# Minibinder design against a predicted bacterial GIY-YIG superfamily endonuclease

Target sequence: MYCRCFYVYMLTNKTNSVIYTGVTNNLVRRVFEHKRKWTKGFTEKYNVDKLVYYEVFDHIEMAIRREKQIKGYTRNKKEDLINAVNPVKEELYHNGHITKLPSQNKDTNPSLRGPSRGLSL

Starting binder: ETILEFLSKLFEDFLEVAEKATKRLLKRAKKNPGAYKIYIAFEKIIDKQSDEFFELLKKVLDKEEKQ

Here is the predicted structure of the unmutated complex.
Amino acid sequence: MYCRCFYVYMLTNKTNSVIYTGVTNNLVRRVFEHKRKWTKGFTEKYNVDKLVYYEVFDHIEMAIRREKQIKGYTRNKKEDLINAVNPVKEELYHNGHITKLPSQNKDTNPSLRGPSRGLSL
Amino acid sequence: ETILEFLSKLFEDFLEVAEKATKRLLKRAKKNPGAYKIYIAFEKIIDKQSDEFFELLKKVLDKEEKQ
Repeated sequence: MYCRCFYVYMLTNKTNSVIYTGVTNNLVRRVFEHKRKWTKGFTEKYNVDKLVYYEVFDHIEMAIRREKQIKGYTRNKKEDLINAVNPVKEELYHNGHITKLPSQNKDTNPSLRGPSRGLSL
Repeated sequence: ETILEFLSKLFEDFLEVAEKATKRLLKRAKKNPGAYKIYIAFEKIIDKQSDEFFELLKKVLDKEEKQ
């Protein structure tokens, strides 16, 4: 894949009881590291390594702001995002490949630098 | 232009250059198997630097929002 993209993603544990949110420029590598427990910390300790959701961005600033926004959501709002595109919370990572998700335009107001999306009131 | 906007653009420029360099190195590694280890090592360096850039940008964002 030759797209230079940035990703905001959500991981959960086997029972879908815990949600972790992160941001990366290499989703395949980052999920692999979580599954191998190479990243020590919360996800390693609580076995949070199932990829259930991601969003794609062209610009890193938009991805970072979105990650912070999602981290501030209630659990119900995070689940609403997941349920819109992956309601059964199936694993999206398979042997170095990521399952393609449908368009994520609902309730996503990316901080694009275009005039129609970057304007504040 | 905020510091976050400036650094974000700088990081995107870094990634663009790194991608071009990685593609050139991979092309040579396909023709020279002995060079493949160098390609893998270079990719790991880029990945580590990218992770550090993300952490820096997150700290800058947090700082701007606390002001």

All structures, and all gains, losses and ties in affinity, are computational estimates rather than measurements.

## 1. E12Y+D62E

Binder E12, in helix 1, lay against target F6 and I60 and hydrogen-bonded to the I60 backbone; D62, in helix 2, formed a salt bridge with target K68. The pair is expected to reduce affinity relative to the starting template. The variant could not be placed reliably, leaving the responsible edit unclear.

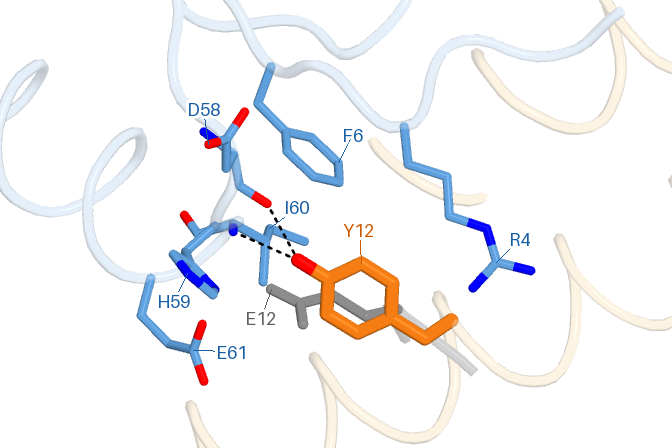
E12Y near target F6 and I60, with the old side chain gray, the new one orange and target residues blue. Each close-up shows one of several predicted models, with close polar atoms joined by dashes; the discussion ignores those that don't recur across predictions.

## 2. D47N

In binder helix 2, D47 rested on target R29 and paired with its charge. No appreciable change in affinity is expected. The neutral amide only grazed R29, suggesting that this salt bridge contributed little.

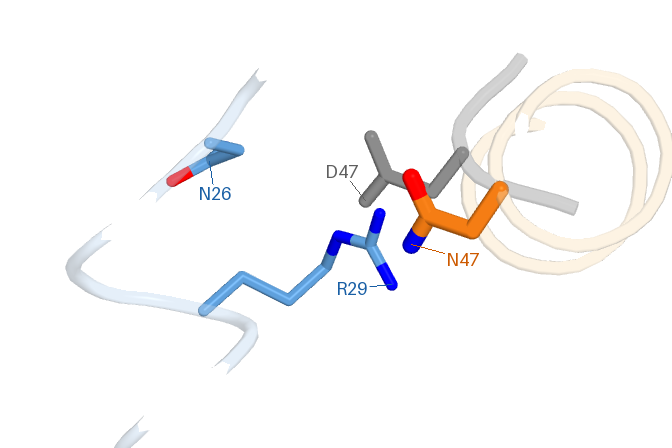
D47N with target N26 and R29.

## 3. L15M+D62A

Binder L15, in helix 1, touched target F6 and N25, while D62 paired with target K68. Together the edits are expected to hurt binding. Methionine shifted to target Y2, alanine gave up the salt bridge, and binder L61 lost target I64. Either edit could have loosened the fit.

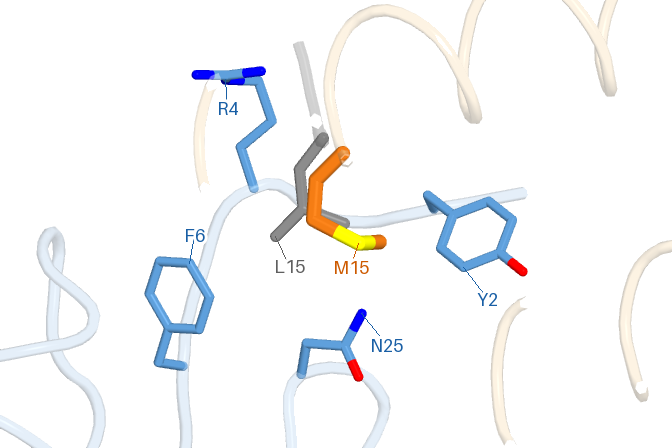
L15M with target Y2, R4, F6 and N25.

## 4. S50Y

Binder S50, in helix 2, only brushed target N25. Tyrosine here is expected to reduce affinity. The ring did pack against N25, so the contacts did not explain the loss; its bulk may have suited this polar loop poorly.

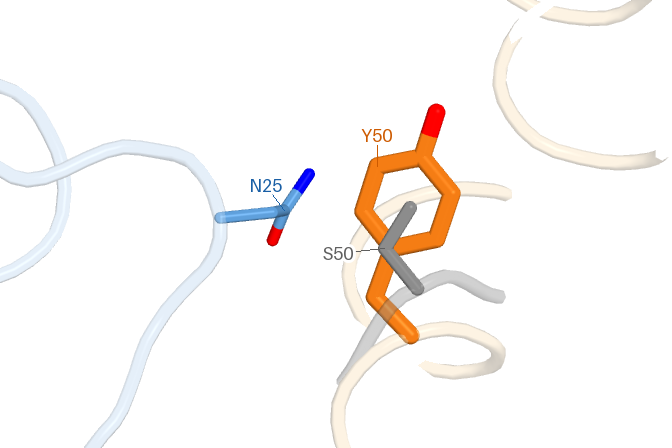
S50Y with target N25.

## 5. E19D

From helix 1, binder E19 made glancing contact with target Y2 and R4. Affinity is expected to stay about level, and the template was unchanged. Aspartate formed a salt bridge with R4, perhaps too exposed to water to matter.

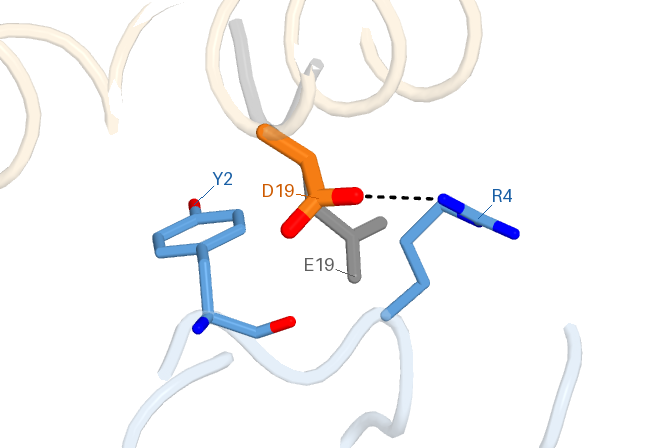
E19D with target Y2 and R4.

## 6. D47E

This edit lengthened the binder acid that paired with target R29. It is expected neither to help nor to hurt. Glutamate kept the bridge but approached target E33, where repulsion may have offset any benefit of its reach.

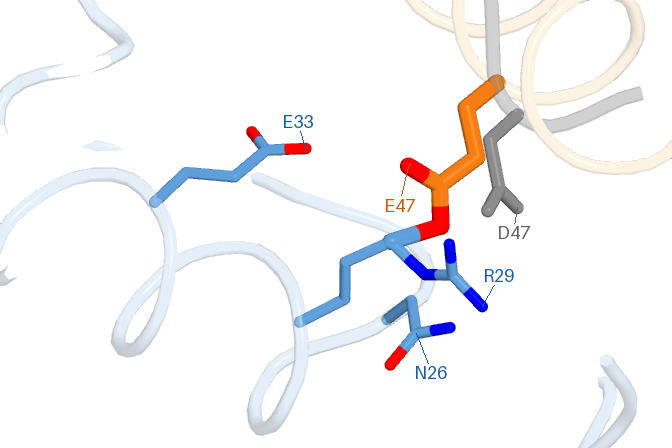
D47E with target N26, R29 and E33.

## 7. E5D+D51G

Binder E5, in helix 1, sat near the like-charged target E61. D51, in helix 2, bridged to target R30 and lay near E33. The combination is expected to reduce affinity sharply, and no dependable binding mode emerged. Glycine removed a salt-bridging group and tends to destabilize helices, making it the likelier cause, though neither edit was tested alone.

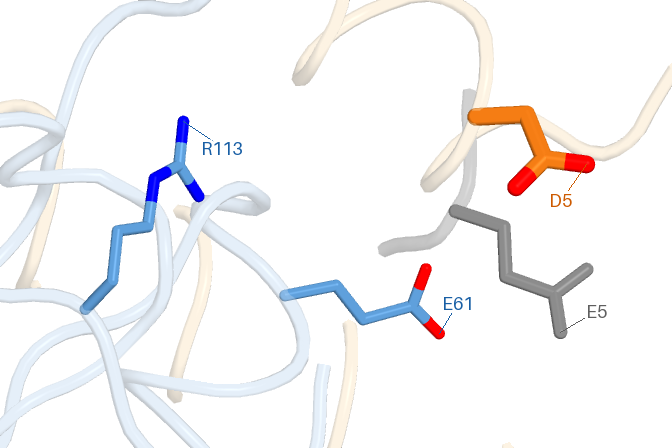
E5D with target E61 and R113.

## 8. L61F

Binder L61, in helix 2, nestled against I64 and R65 on a target helix. A large drop in affinity is expected from this edit. The variant had no credible docked position, possibly because the rigid ring could not fit where leucine had.

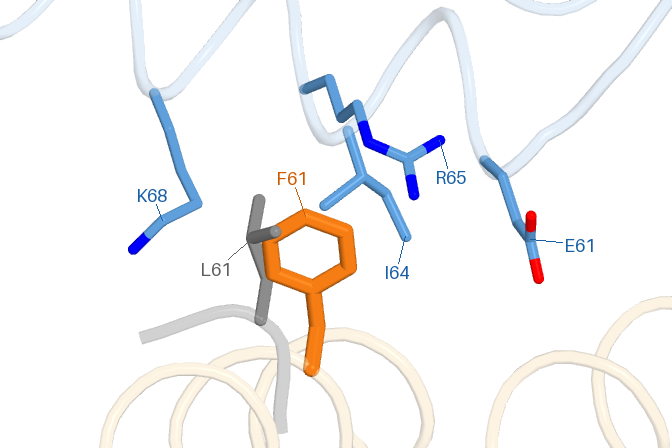
L61F with target E61, I64, R65 and K68.

## 9. L4F+K58R

Near the start of helix 1, binder L4 touched target E61. K58, in helix 2, paired with target E67 close to K71. These edits are expected to enhance affinity, and the variant became the template.

F4 spread across target E61, I64 and R65, while R58 kept lysine's partners. Binder L15 and E19 engaged target R4, although helix 2 lost some packing on I60 and I64. The ring's broader coverage was a plausible source of the gain, but its contribution was not isolated.

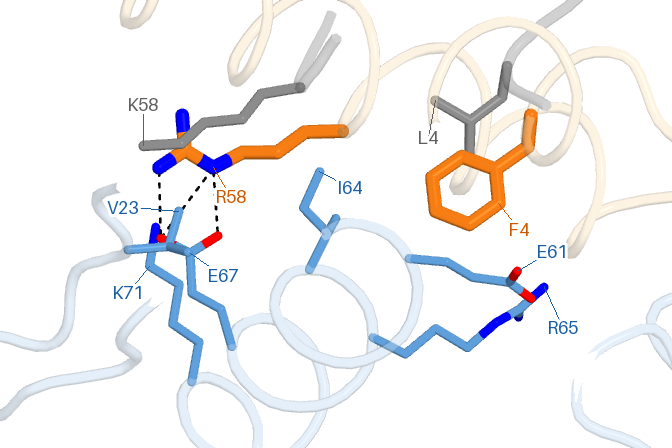
L4F+K58R with target E61, I64, R65, E67 and K71.

## 10. D47T

In the new template, binder D47 lay near the like-charged target E33. Threonine is expected to leave affinity essentially unchanged and was not adopted. It hydrogen-bonded to target R29, and packing on I60 returned as contacts with R4 fell away, apparently an even trade.

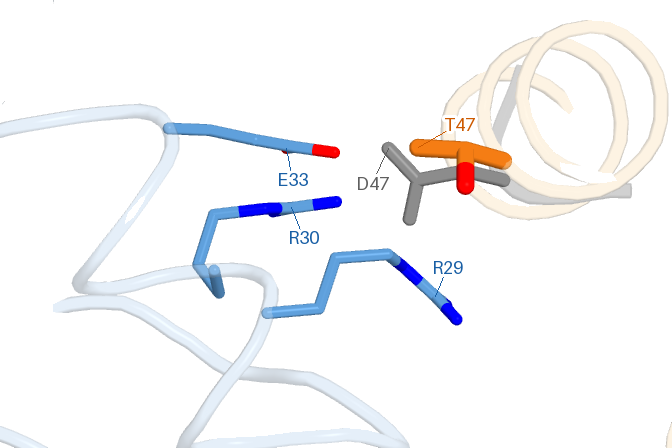
D47T with target R29, R30 and E33.

## 11. F4I+D62I

Binder F4 covered target E61, I64 and R65, and D62 still paired with target K68. The two isoleucines are expected to hurt binding severely. No trustworthy complex was obtained; losing the ring, the charge or both could have been responsible.

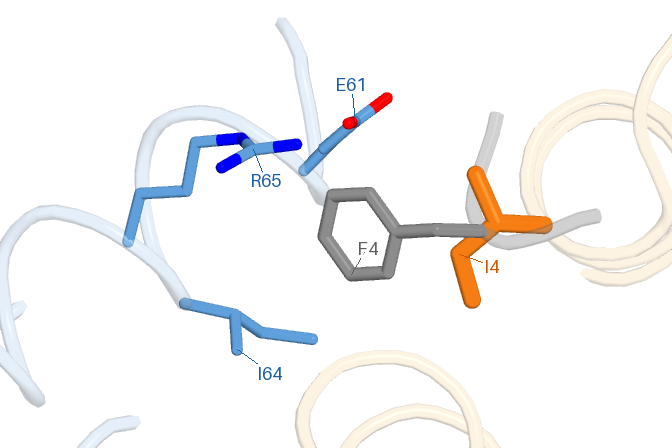
F4I with target E61, I64 and R65.

## 12. S8T

Binder S8, in helix 1, sat against target E61. The added methyl group is expected to reduce affinity. Threonine also reached target I60, but binder L15 and E19 lost contacts with R4, and D51 neared the acidic E33. The branched side chain may have nudged the binder out of position.

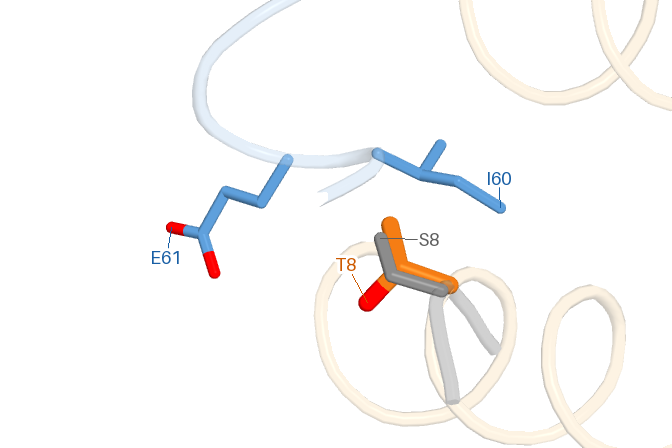
S8T with target I60 and E61.

## 13. L57F

In helix 2, binder L57 leaned on target I64. Enlarging it is expected to hurt. Phenylalanine touched both I60 and I64, yet binder F11 lost I60 and F4 lost R65. Despite new contacts elsewhere, the ring seemed to displace useful packing.

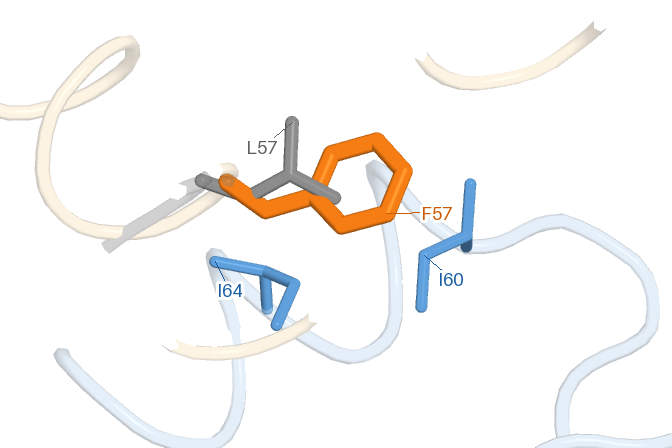
L57F with target I60 and I64.

## 14. L26E+E65D

Binder L26, in helix 1, had no lasting target contact, while E65, late in helix 2, bridged to target R65 and K68. This pair is expected to enhance affinity and was carried into the template.

E26 stayed clear of the target, and D65 kept only the R65 bridge. Binder K44, D47 and F54 gained packing on target W38, E33 and I60, respectively, while F4 lost R65 and E12 lost its hydrogen bond. The edited residues' contacts did not explain the gain, which may have come from a shift in seating.

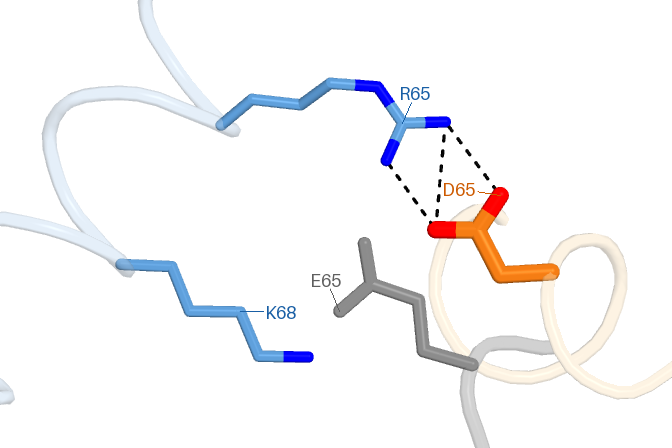
E65D with target R65 and K68.

## 15. E19D+K44F

Binder E19 now touched target Y2, and K44, in helix 2, lay along target W38. Affinity is expected to fall with these edits. D19 only skimmed Y2 and R4, F44 found no stable partner, and binder D65 lost its salt bridge. Since E19D alone had been neutral on an earlier template, K44F was the stronger suspect.

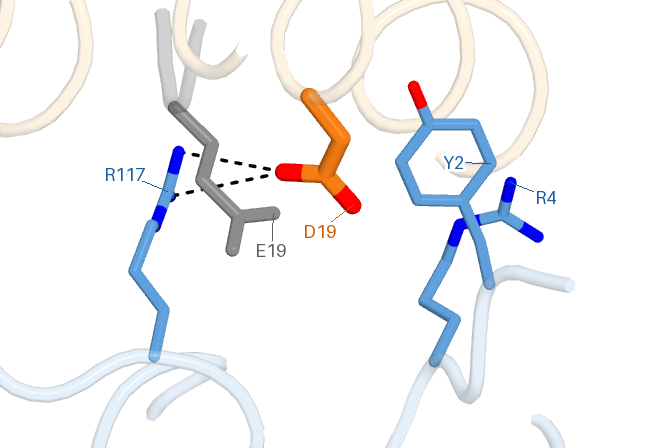
E19D with target Y2, R4 and R117.

## 16. E12F

By this stage binder E12 made only faint contact with target R4 and F6. Phenylalanine is expected to help, and this variant became the template.

The ring packed against target R4, F6 and I60, and binder I40 gained target F32, although L15 and L57 gave up some packing. A nonpolar ring probably suited the F6 and I60 surface better than an acid. The tyrosine in variant 1 differed by a hydroxyl, but it also came with D62E on another template, preventing a direct comparison.

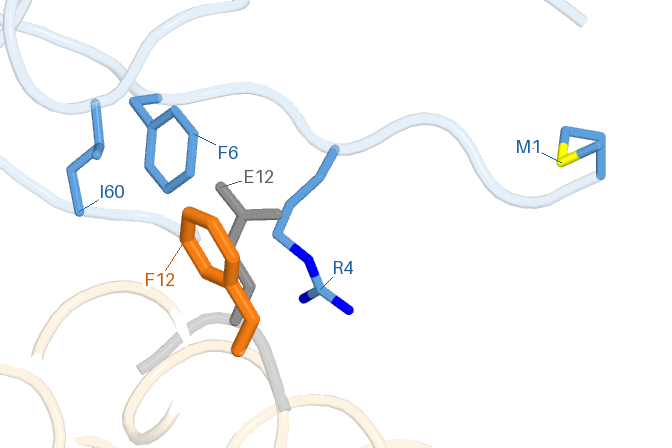
E12F with target R4, F6 and I60.

## 17. E16D+D47N

Binder E16, in helix 1, was at the edge of contact with target R4. D47 now bridged to both target R29 and R30 and packed beside E33. The variant is expected to reduce affinity.

D16 gained a salt bridge to R4, while N47 traded its bridges for hydrogen bonds to R29 and E33. The charge at 47 may have mattered more here than in variant 2, or aspartate's weaker helix preference may have been costly at 16.

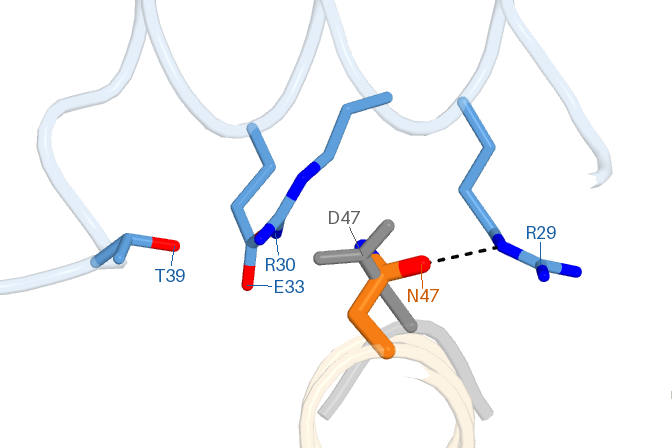
D47N with target R29, R30, E33 and T39.

## 18. S50Q+F54Y

Binder S50 lightly touched target N25 and R29. F54, in helix 2, packed among target V23, T24, N25, I60 and I64. These edits are expected to hurt binding greatly.

Q50 scarcely reached N25. Y54 hydrogen-bonded to the N25 side chain and backbone but lost I64, and binder contacts with F32, E33 and R30 also dropped away. Accommodating the hydroxyl may have shifted helix 2, though glutamine could have shared the blame.

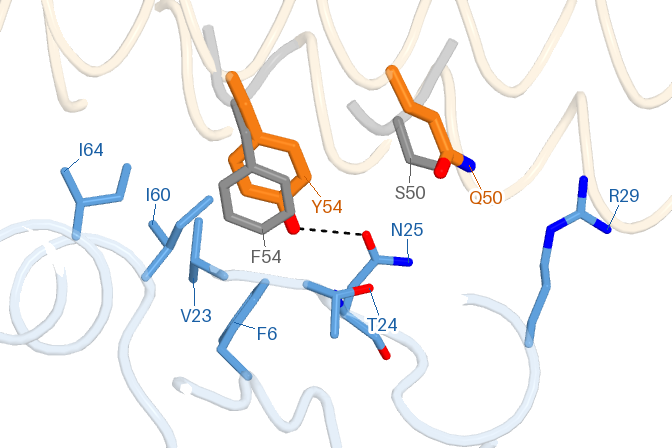
S50Q+F54Y with target V23, T24, N25, I60 and I64.

## Final design and what the target favors

The best design was variant 16, carrying L4F+E12F+L26E+K58R+E65D. It had a confidently modelled interface and is expected to enhance affinity greatly over the starting binder.

Final sequence: ETIFEFLSKLFFDFLEVAEKATKRLEKRAKKNPGAYKIYIAFEKIIDKQSDEFFELLRKVLDKEDKQ

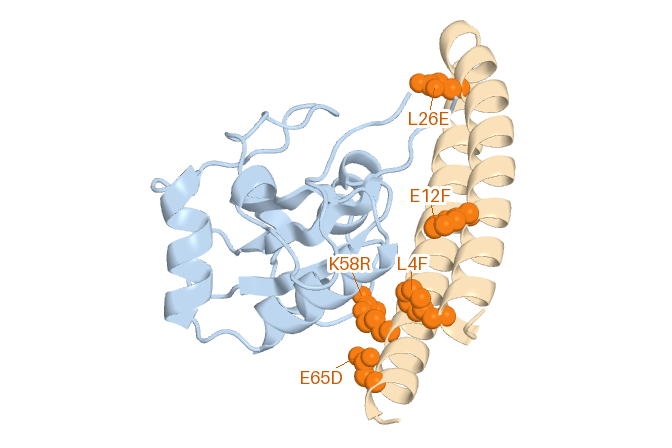
The final complex, with the target pale blue, the binder pale orange and side chains that differ from the start as orange spheres.

The predictions favored nonpolar coverage of target F6, I60 and I64. Binder F4, F11, F12 and F54 supplied rings, with F12 the only gain traced to a single edit. Leucine was preferred to phenylalanine at binder positions 57 and 61, and serine to the larger residues tried at 8 and 50.

Around this core, the models favored complementary charges: binder E19 with target R4, D47 and D51 with R29 and R30, R58 with E67, D62 with K68, and D65 with R65. Binder I40 and K44 extended the interface toward target F32 and W38. Single edits at 19 and 47 were tolerated on earlier templates, whereas every variant altering D62 fared worse, though always alongside another edit.

The predictions argued against extra bulk at 8, 50, 57 and 61 and, less directly, against glycine at 51 or tyrosine at 54. Added contacts often brought no predicted benefit when existing ones were lost.